Side-chain swaps in a minibinder against a Bauldia SET domain protein

The target was a SET domain-containing protein from Bauldia, possibly a single domain of it.

Target sequence: MLRVPTYLAPSAIEGIGLFAAEAIPRGTLIWKQDDRFDLSYDLRDLDPEDHLLRDMLRCYGYQPGDEPVFVLCGDNARFMNHSSQANADDIGDLTIACADIAKGEEITCDYAKFDRGFARRDFARQLGMPASVSDRAA

Starting binder: KMTMTDAQLEKYSSLLYQQVKKEAGSPEGYIDTLDDLIEFLKLYISSESADKLYDLTKKLINQ

Predicted structure:
Amino acid sequence: MLRVPTYLAPSAIEGIGLFAAEAIPRGTLIWKQDDRFDLSYDLRDLDPEDHLLRDMLRCYGYQPGDEPVFVLCGDNARFMNHSSQANADDIGDLTIACADIAKGEEITCDYAKFDRGFARRDFARQLGMPASVSDRAA
Amino acid sequence: KMTMTDAQLEKYSSLLYQQVKKEAGSPEGYIDTLDDLIEFLKLYISSESADKLYDLTKKLINQ
Repeated sequence: MLRVPTYLAPSAIEGIGLFAAEAIPRGTLIWKQDDRFDLSYDLRDLDPEDHLLRDMLRCYGYQPGDEPVFVLCGDNARFMNHSSQANADDIGDLTIACADIAKGEEITCDYAKFDRGFARRDFARQLGMPASVSDRAA
Repeated sequence: KMTMTDAQLEKYSSLLYQQVKKEAGSPEGYIDTLDDLIEFLKLYISSESADKLYDLTKKLINQ
């Protein structure tokens, strides 16, 4: 779950984004994995007709391991957008500010570092699958 | 969910086969990798389209 004050707003990157409610110095703990809030789903066990759950996993889920198991963050951390020049870095079960983040600046992470499904999302877009209600849009 | 035309299915099965080879690294892993990729793609496309794409791609693997 998130460990700093944040708010949600429209993002210049995509859809809804996660923003710093106060300045976040580099090295600050932004997010820590918490089993009380983070829910796991094995795609192989899902009802193929549960389109609402599948849409939630598509938009907000990530795949932390090689198994087709997706995780949903139970708090506003699910709205953190991707950047290849991210200001937050994923180190194990933690997300740490890797740059000074100004009040009102969008908090971003590099999905390639923690989401094993990230390259597969790009492949899905290459197939012309619906890209514009983005994987991260709400 | 997105529904694919026959022309899309033919094109996309070839691209999916290339992705399977890239991710698996060797032929022993092709079917398991295809299974995982199809489960992932069901987040984007209908189960009907996913099954058709699976069948076409499996034929390419077995050539």

All structures and effects here came from comparing computed models of the interface, and none was measured.

1. Q19F made no appreciable difference to predicted binding relative to the starting binder, which served as the first template. In helix 1 of the binder, Q19 had rested against the target's F123. The phenylalanine kept that contact and also reached target residues A119 and R120. Covering more surface did not translate into a benefit here, and the swap was dropped.

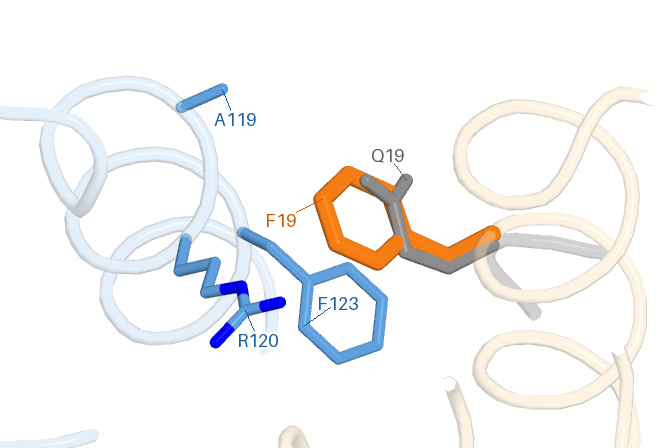
Q19F beside target A119, R120 and F123, with the old side chain in gray, the new one in orange and target residues in blue. The close-ups each come from a single predicted structure, whose polar contacts are dashed; the description keeps to bonds found in a majority of the models.

2. D36F/L43F/Y44E produced a large predicted loss. All three positions lay in helix 2, where D36 had only grazed the target. The binder's L43 had nestled among target L43, R54, R58 and F70, with a backbone hydrogen bond to R58, and Y44 had lain against target R58, A124 and M129. After the swaps, the binder could not be placed reliably. Crowding at position 43 or replacing an aromatic ring with a charge at 44 could each explain that, but this design did not separate them.

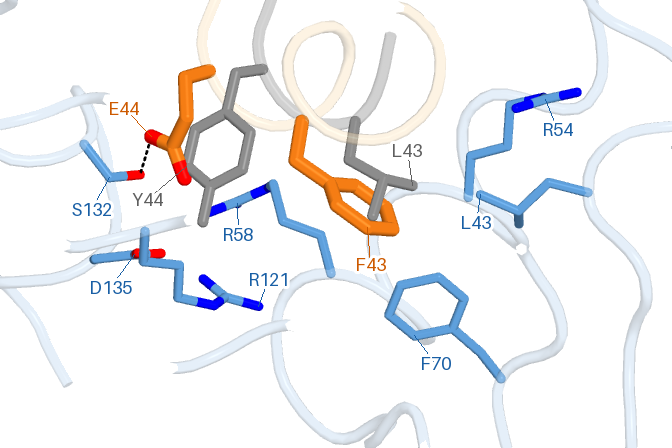
L43F and Y44E, shown with target residues including L43, R54, R58, F70 and R121.

3. With D36W, the prediction stayed about level. The aspartate had sat at the fringe of target P68 and R120, whereas tryptophan spread over the target loop at D66, E67 and P68. The binder's E39 also picked up P68, while its Y44 lost touch with target M129. These changes may have offset one another, and the template kept its aspartate.

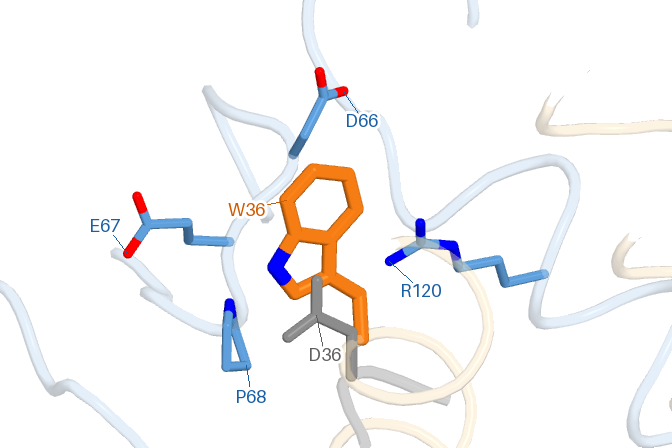
D36W next to target D66, E67, P68 and R120.

4. L16G came out roughly neutral. Removing this helix 1 side chain left little contact with target F123. The binder's Y12 and L15 also gave up a hydrogen bond and a packing contact, respectively, with target L127. However, binder I45 now reached L127, and L41 shifted from target M129 to A124. The surrounding residues seemed able to compensate for the missing leucine, but the swap was not kept.

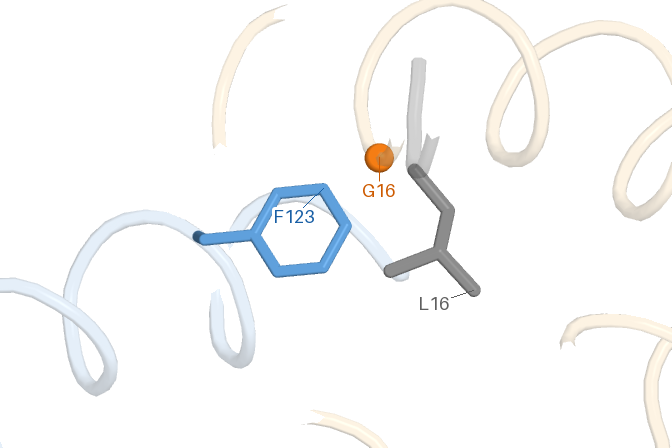
L16G opposite target F123.

5. K58E brought neither a predicted gain nor a loss. This binder position in helix 3 had no consistent contact with the target as either lysine or glutamate, which probably explains why even reversing its charge mattered so little. The starting binder remained the template.

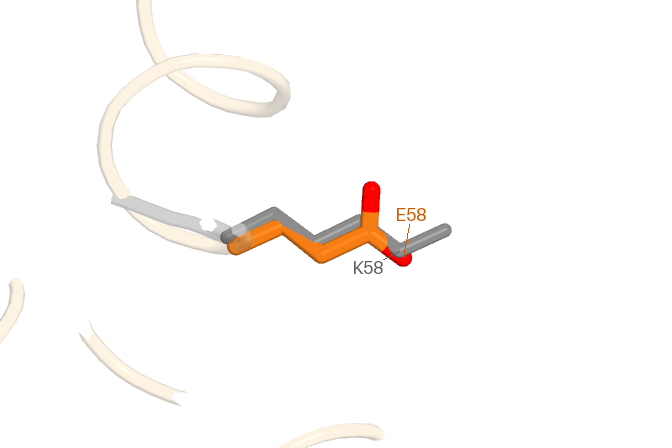
K58E on the binder, with no target residue near enough to be drawn.

6. Y12N/L16V/D36N gave a predicted gain and became the template. In helix 1, N12 still touched target L127 but lacked the tyrosine's hydrogen bond to that residue's backbone. V16 stayed against target F123, which the binder's L15 and L37 now contacted too. In helix 2, N36 only brushed target D66, E67, P68 and R120. Smaller side chains may have let the helices settle around F123, and a neutral amide may suit the acidic D66 and E67 better than aspartate does. No single swap could be credited.

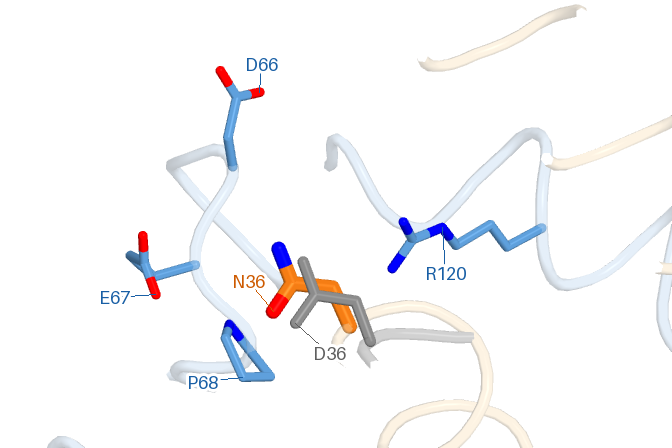
D36N near target D66, E67, P68 and R120.

7. K1G yielded a predicted gain and was carried forward. In the template, the binder's N-terminal lysine had formed a salt bridge with target D55 but had also sat close to the positive charge of target R58. Glycine gave up both and made only glancing contact with target H51. Relief from the repulsion plausibly outweighed the salt bridge, since ion pairs on flexible, exposed chain ends often contribute little.

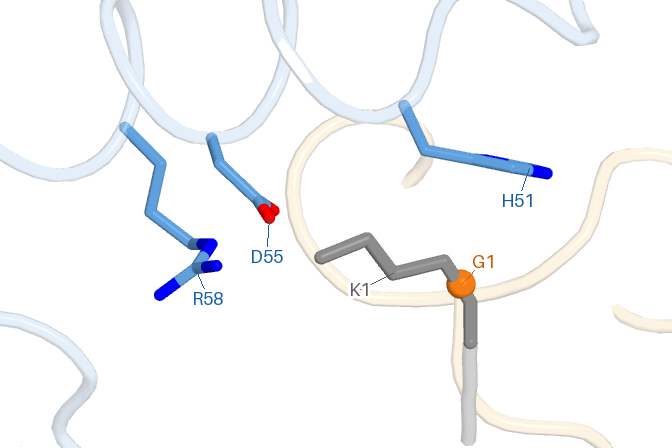
K1G with target H51, D55 and R58.

8. For T5S/N36D/L37F, the result was a large predicted loss. Binder loop position 5 had no lasting target contact before or after. N36 had by now been hydrogen bonding to target R120 and the backbone of D66, whereas aspartate simply leaned on target P68. F37 met the same partners as the leucine, target R120 and F123, but binder L41 lost target L127. The missing hydrogen bonds, a negative charge beside an acidic loop and extra bulk at 37 were all possible causes. None of the swaps was retained.

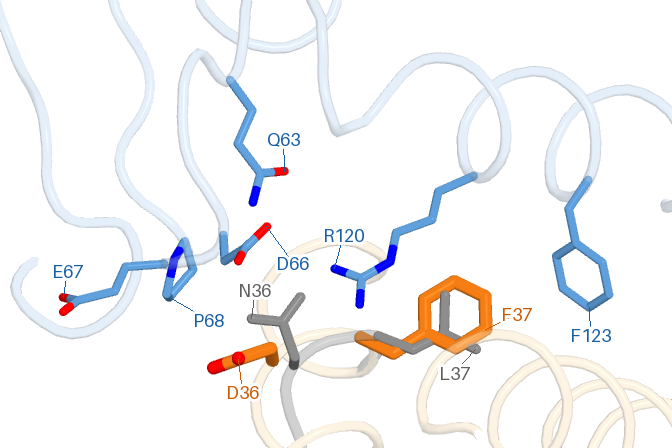
N36D and L37F among target Q63, D66, E67, P68, R120 and F123.

9. L15I left predicted binding essentially unchanged. Like leucine, isoleucine at this helix 1 position contacted target F123 and L127, and it added Q126. Elsewhere the changes ran both ways: for example, binder L41 gained target F123, while N36 lost its hydrogen bond to target R120. An aliphatic side chain of the same size appeared acceptable, and L15 stayed in the template.

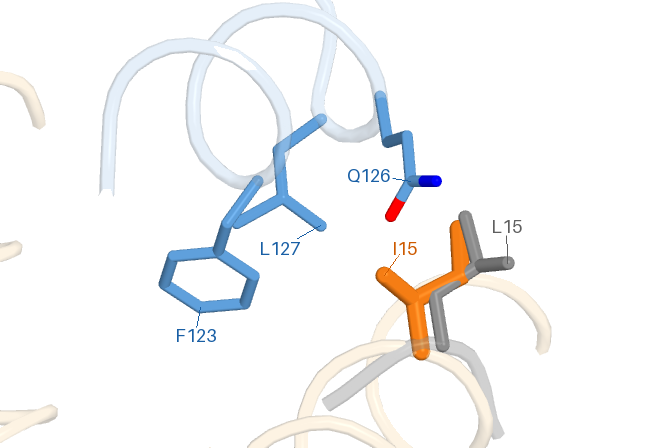
L15I alongside target F123, Q126 and L127.

10. L43Y led to a large predicted loss. The binder's leucine had occupied a site formed by target L43, F70, R54 and R58, where the arginines can offer their hydrocarbon stems for packing. With tyrosine there, no dependable bound arrangement emerged. A long, rigid ring with a polar tip probably fitted this site poorly. That would also make L43F a reasonable suspect in design 2.

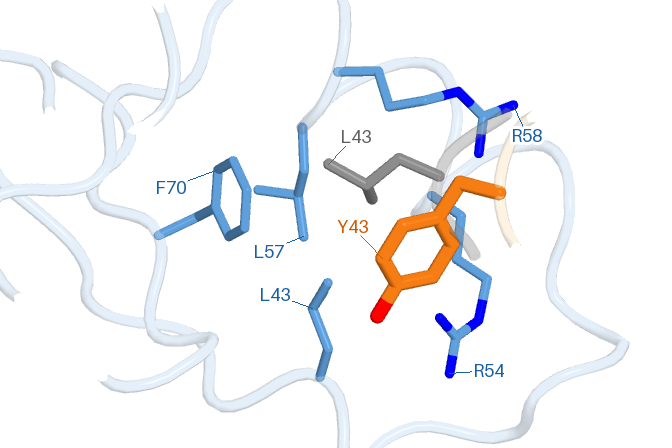
The binder's L43Y swap with target L43, R54, L57, R58 and F70.

11. V16W caused a large predicted loss as well. Valine had sat against target F123, and the tryptophan variant had no trustworthy docked position from which to read new contacts. Glycine, leucine and valine had all been accommodated at this helix 1 position, so the likely constraint was an upper limit on size. V16 was retained.

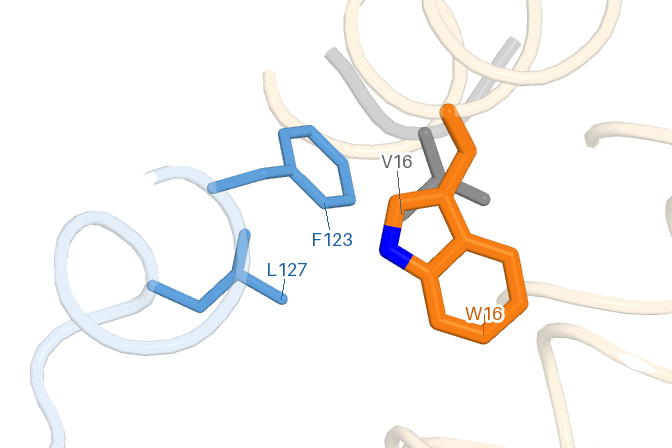
V16W near target F123 and L127.

12. L15F/L37R/L43M resulted in a heavy predicted loss. In the template, L15 had touched target F123 and L127, L37 had touched target R120 and F123, and L43 had filled the site beside target F70. The variant's placement was too uncertain to interpret. It altered three hydrophobic contact positions at once, adding bulk, charge and flexibility respectively, so the loss could not be assigned to any one of them.

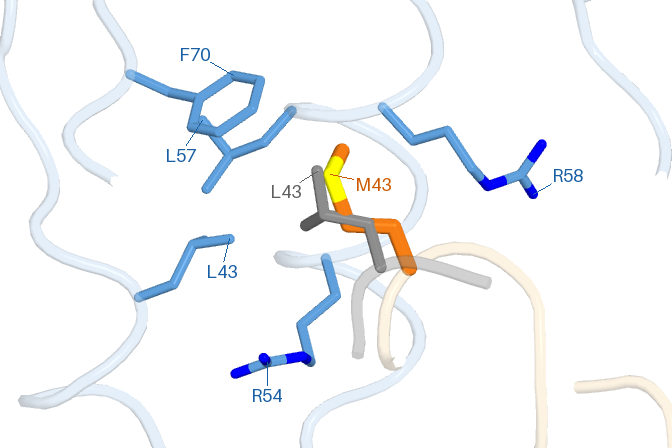
The binder's L43M swap with target L43, R54, L57, R58 and F70.

13. F40E showed a predicted loss. From helix 2, the phenylalanine had lain against target F70, G117, R120 and R121. Glutamate instead formed a salt bridge with R120, hydrogen bonded to target Q63 and touched P68. Meanwhile, binder N36 lost its hydrogen bonds and Y44 came away from target M129. The new polar interactions apparently could not replace the ring's packing, so F40 stayed.

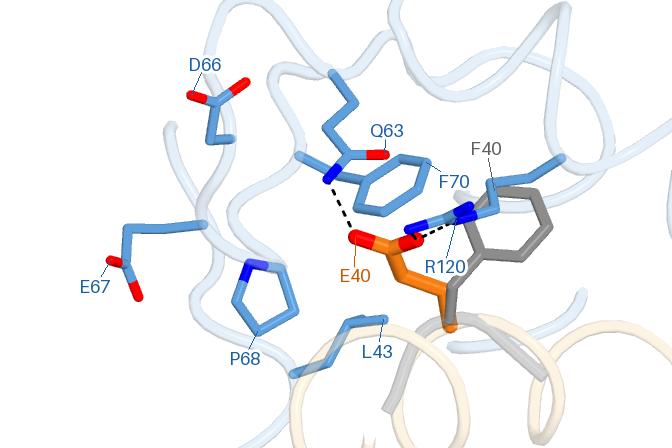
F40E with target residues including Q63, P68, F70 and R120.

14. L15W registered a predicted loss. Tryptophan kept the leucine's contacts with target F123 and L127 and added Q126, just as isoleucine had. Binder M4 and L41 gained contacts, but M2 and I45 both lost target M129. The larger ring may have nudged the binder away from that methionine, which would explain why it fared worse than isoleucine with the same immediate partners. The swap was discarded.

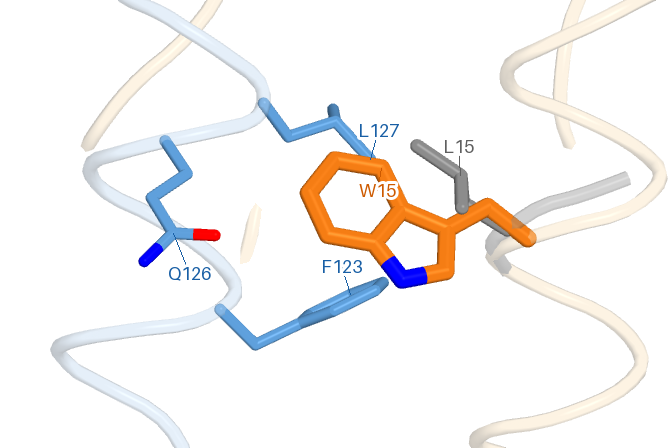
L15W beside target F123, Q126 and L127.

15. With F40Q, the predicted loss was large. Glutamine still touched target F70 and R120 and hydrogen bonded to the latter, but it lacked the ring's contacts with G117 and R121. Both polar replacements had thus fallen short of phenylalanine, suggesting that this site favors a broad nonpolar face. Glutamate may have suffered less because its charge could pair with R120.

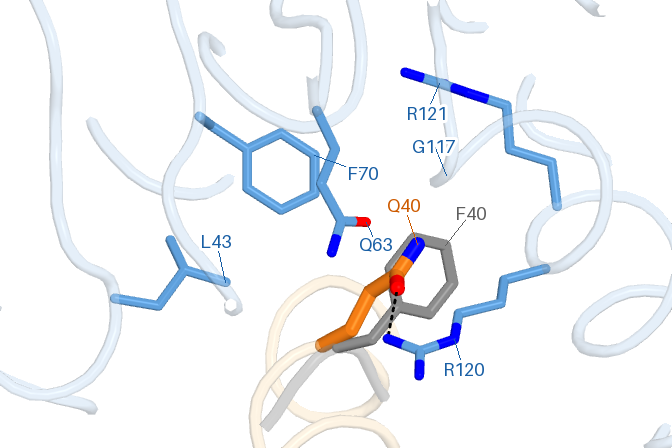
F40Q with target residues including F70, G117, R120 and R121.

16. I45L delivered a predicted gain and entered the template. In the binder loop after helix 2, both isomers rested on target M129, and the only added contact was between binder M2 and target G128. Leucine branches farther from the backbone than isoleucine and may have fitted this turn more comfortably, though the contacts alone did not settle the reason.

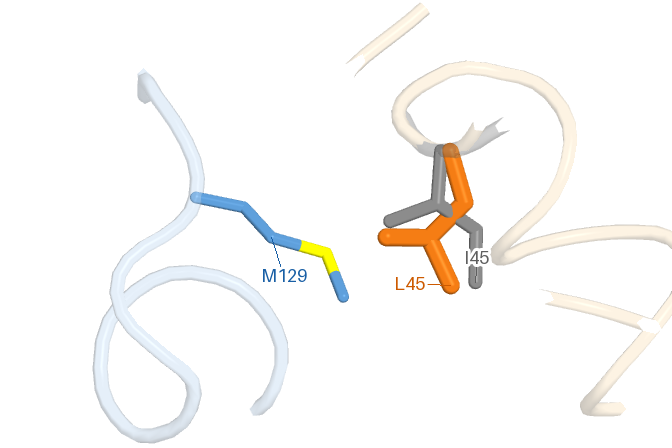
I45L next to target M129.

17. N12I had no clear predicted effect. Both side chains touched target L127 from helix 1. The binder's L43 regained its backbone hydrogen bond to target R58, while M2 lost target G128, and L15 and L37 lost target F123. Making position 12 more hydrophobic brought no net benefit, and the template kept asparagine.

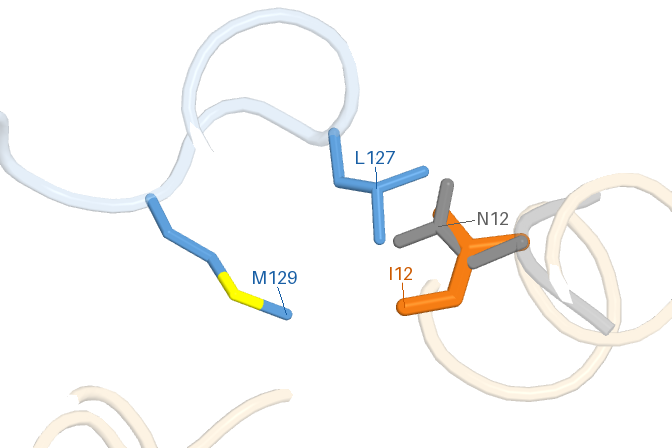
N12I with target L127 and M129.

18. L37R incurred a large predicted loss. The helix 2 leucine had been tucked against target R120 and F123, whereas arginine found no stable partner. Binder L15 also lost F123, and N36 lost its hydrogen bonds to target D66 and R120. A long, positively charged side chain was probably a poor match for a nonpolar contact next to another arginine. This swap alone could have been enough to account for design 12, and it was not kept.

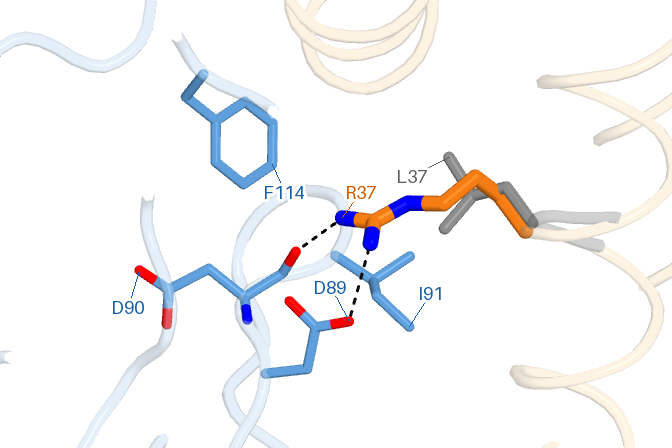
L37R, with the old binder laid onto the new pose and target D89, D90, I91 and F114 drawn.

The best design overall was design 16, which carried K1G/Y12N/L16V/D36N/I45L. It showed a large predicted gain over the starting binder, and its interface was modelled with confidence.

Final binder: GMTMTDAQLEKNSSLVYQQVKKEAGSPEGYIDTLDNLIEFLKLYLSSESADKLYDLTKKLINQ

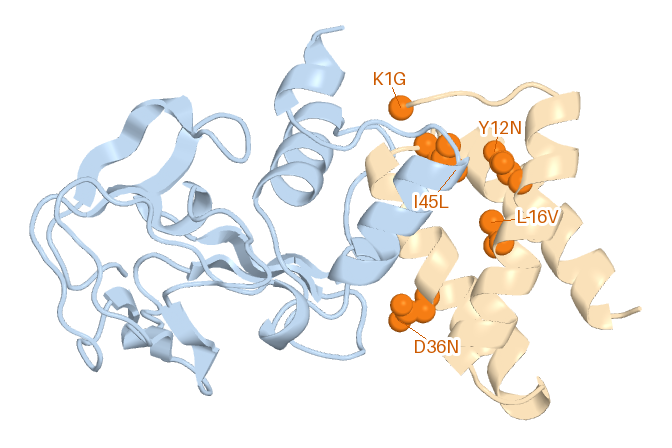
The whole final complex, with the target in pale blue, the binder in pale orange and side chains that differ from the start as orange spheres.

For this target, the predictions favored a hydrophobic face on binder helix 2. It comprised leucine at 37 against target R120 and F123, phenylalanine at 40 between target F70 and the helix bearing G117, R120 and R121, and leucine at 43 among target L43, R54, R58 and F70. Single swaps supported the importance of each. Binder L41, Y44 and L45 extended this face over target M129, with leucine preferred to isoleucine at 45, although 41 was never varied and 44 never on its own.

Around that core, the predictions favored modest aliphatic side chains at binder positions 15 and 16, facing target F123, and glycine over lysine at position 1. Asparagine at 36 could hydrogen bond to target R120 and the D66 backbone, but its benefit was seen only in combination. The single swaps at binder positions 12, 19 and 58 changed little. The choices to avoid were tryptophan at 15 or 16, arginine at 37, polar replacements for F40, tyrosine at 43 and, probably, a positive side chain near the target's R58.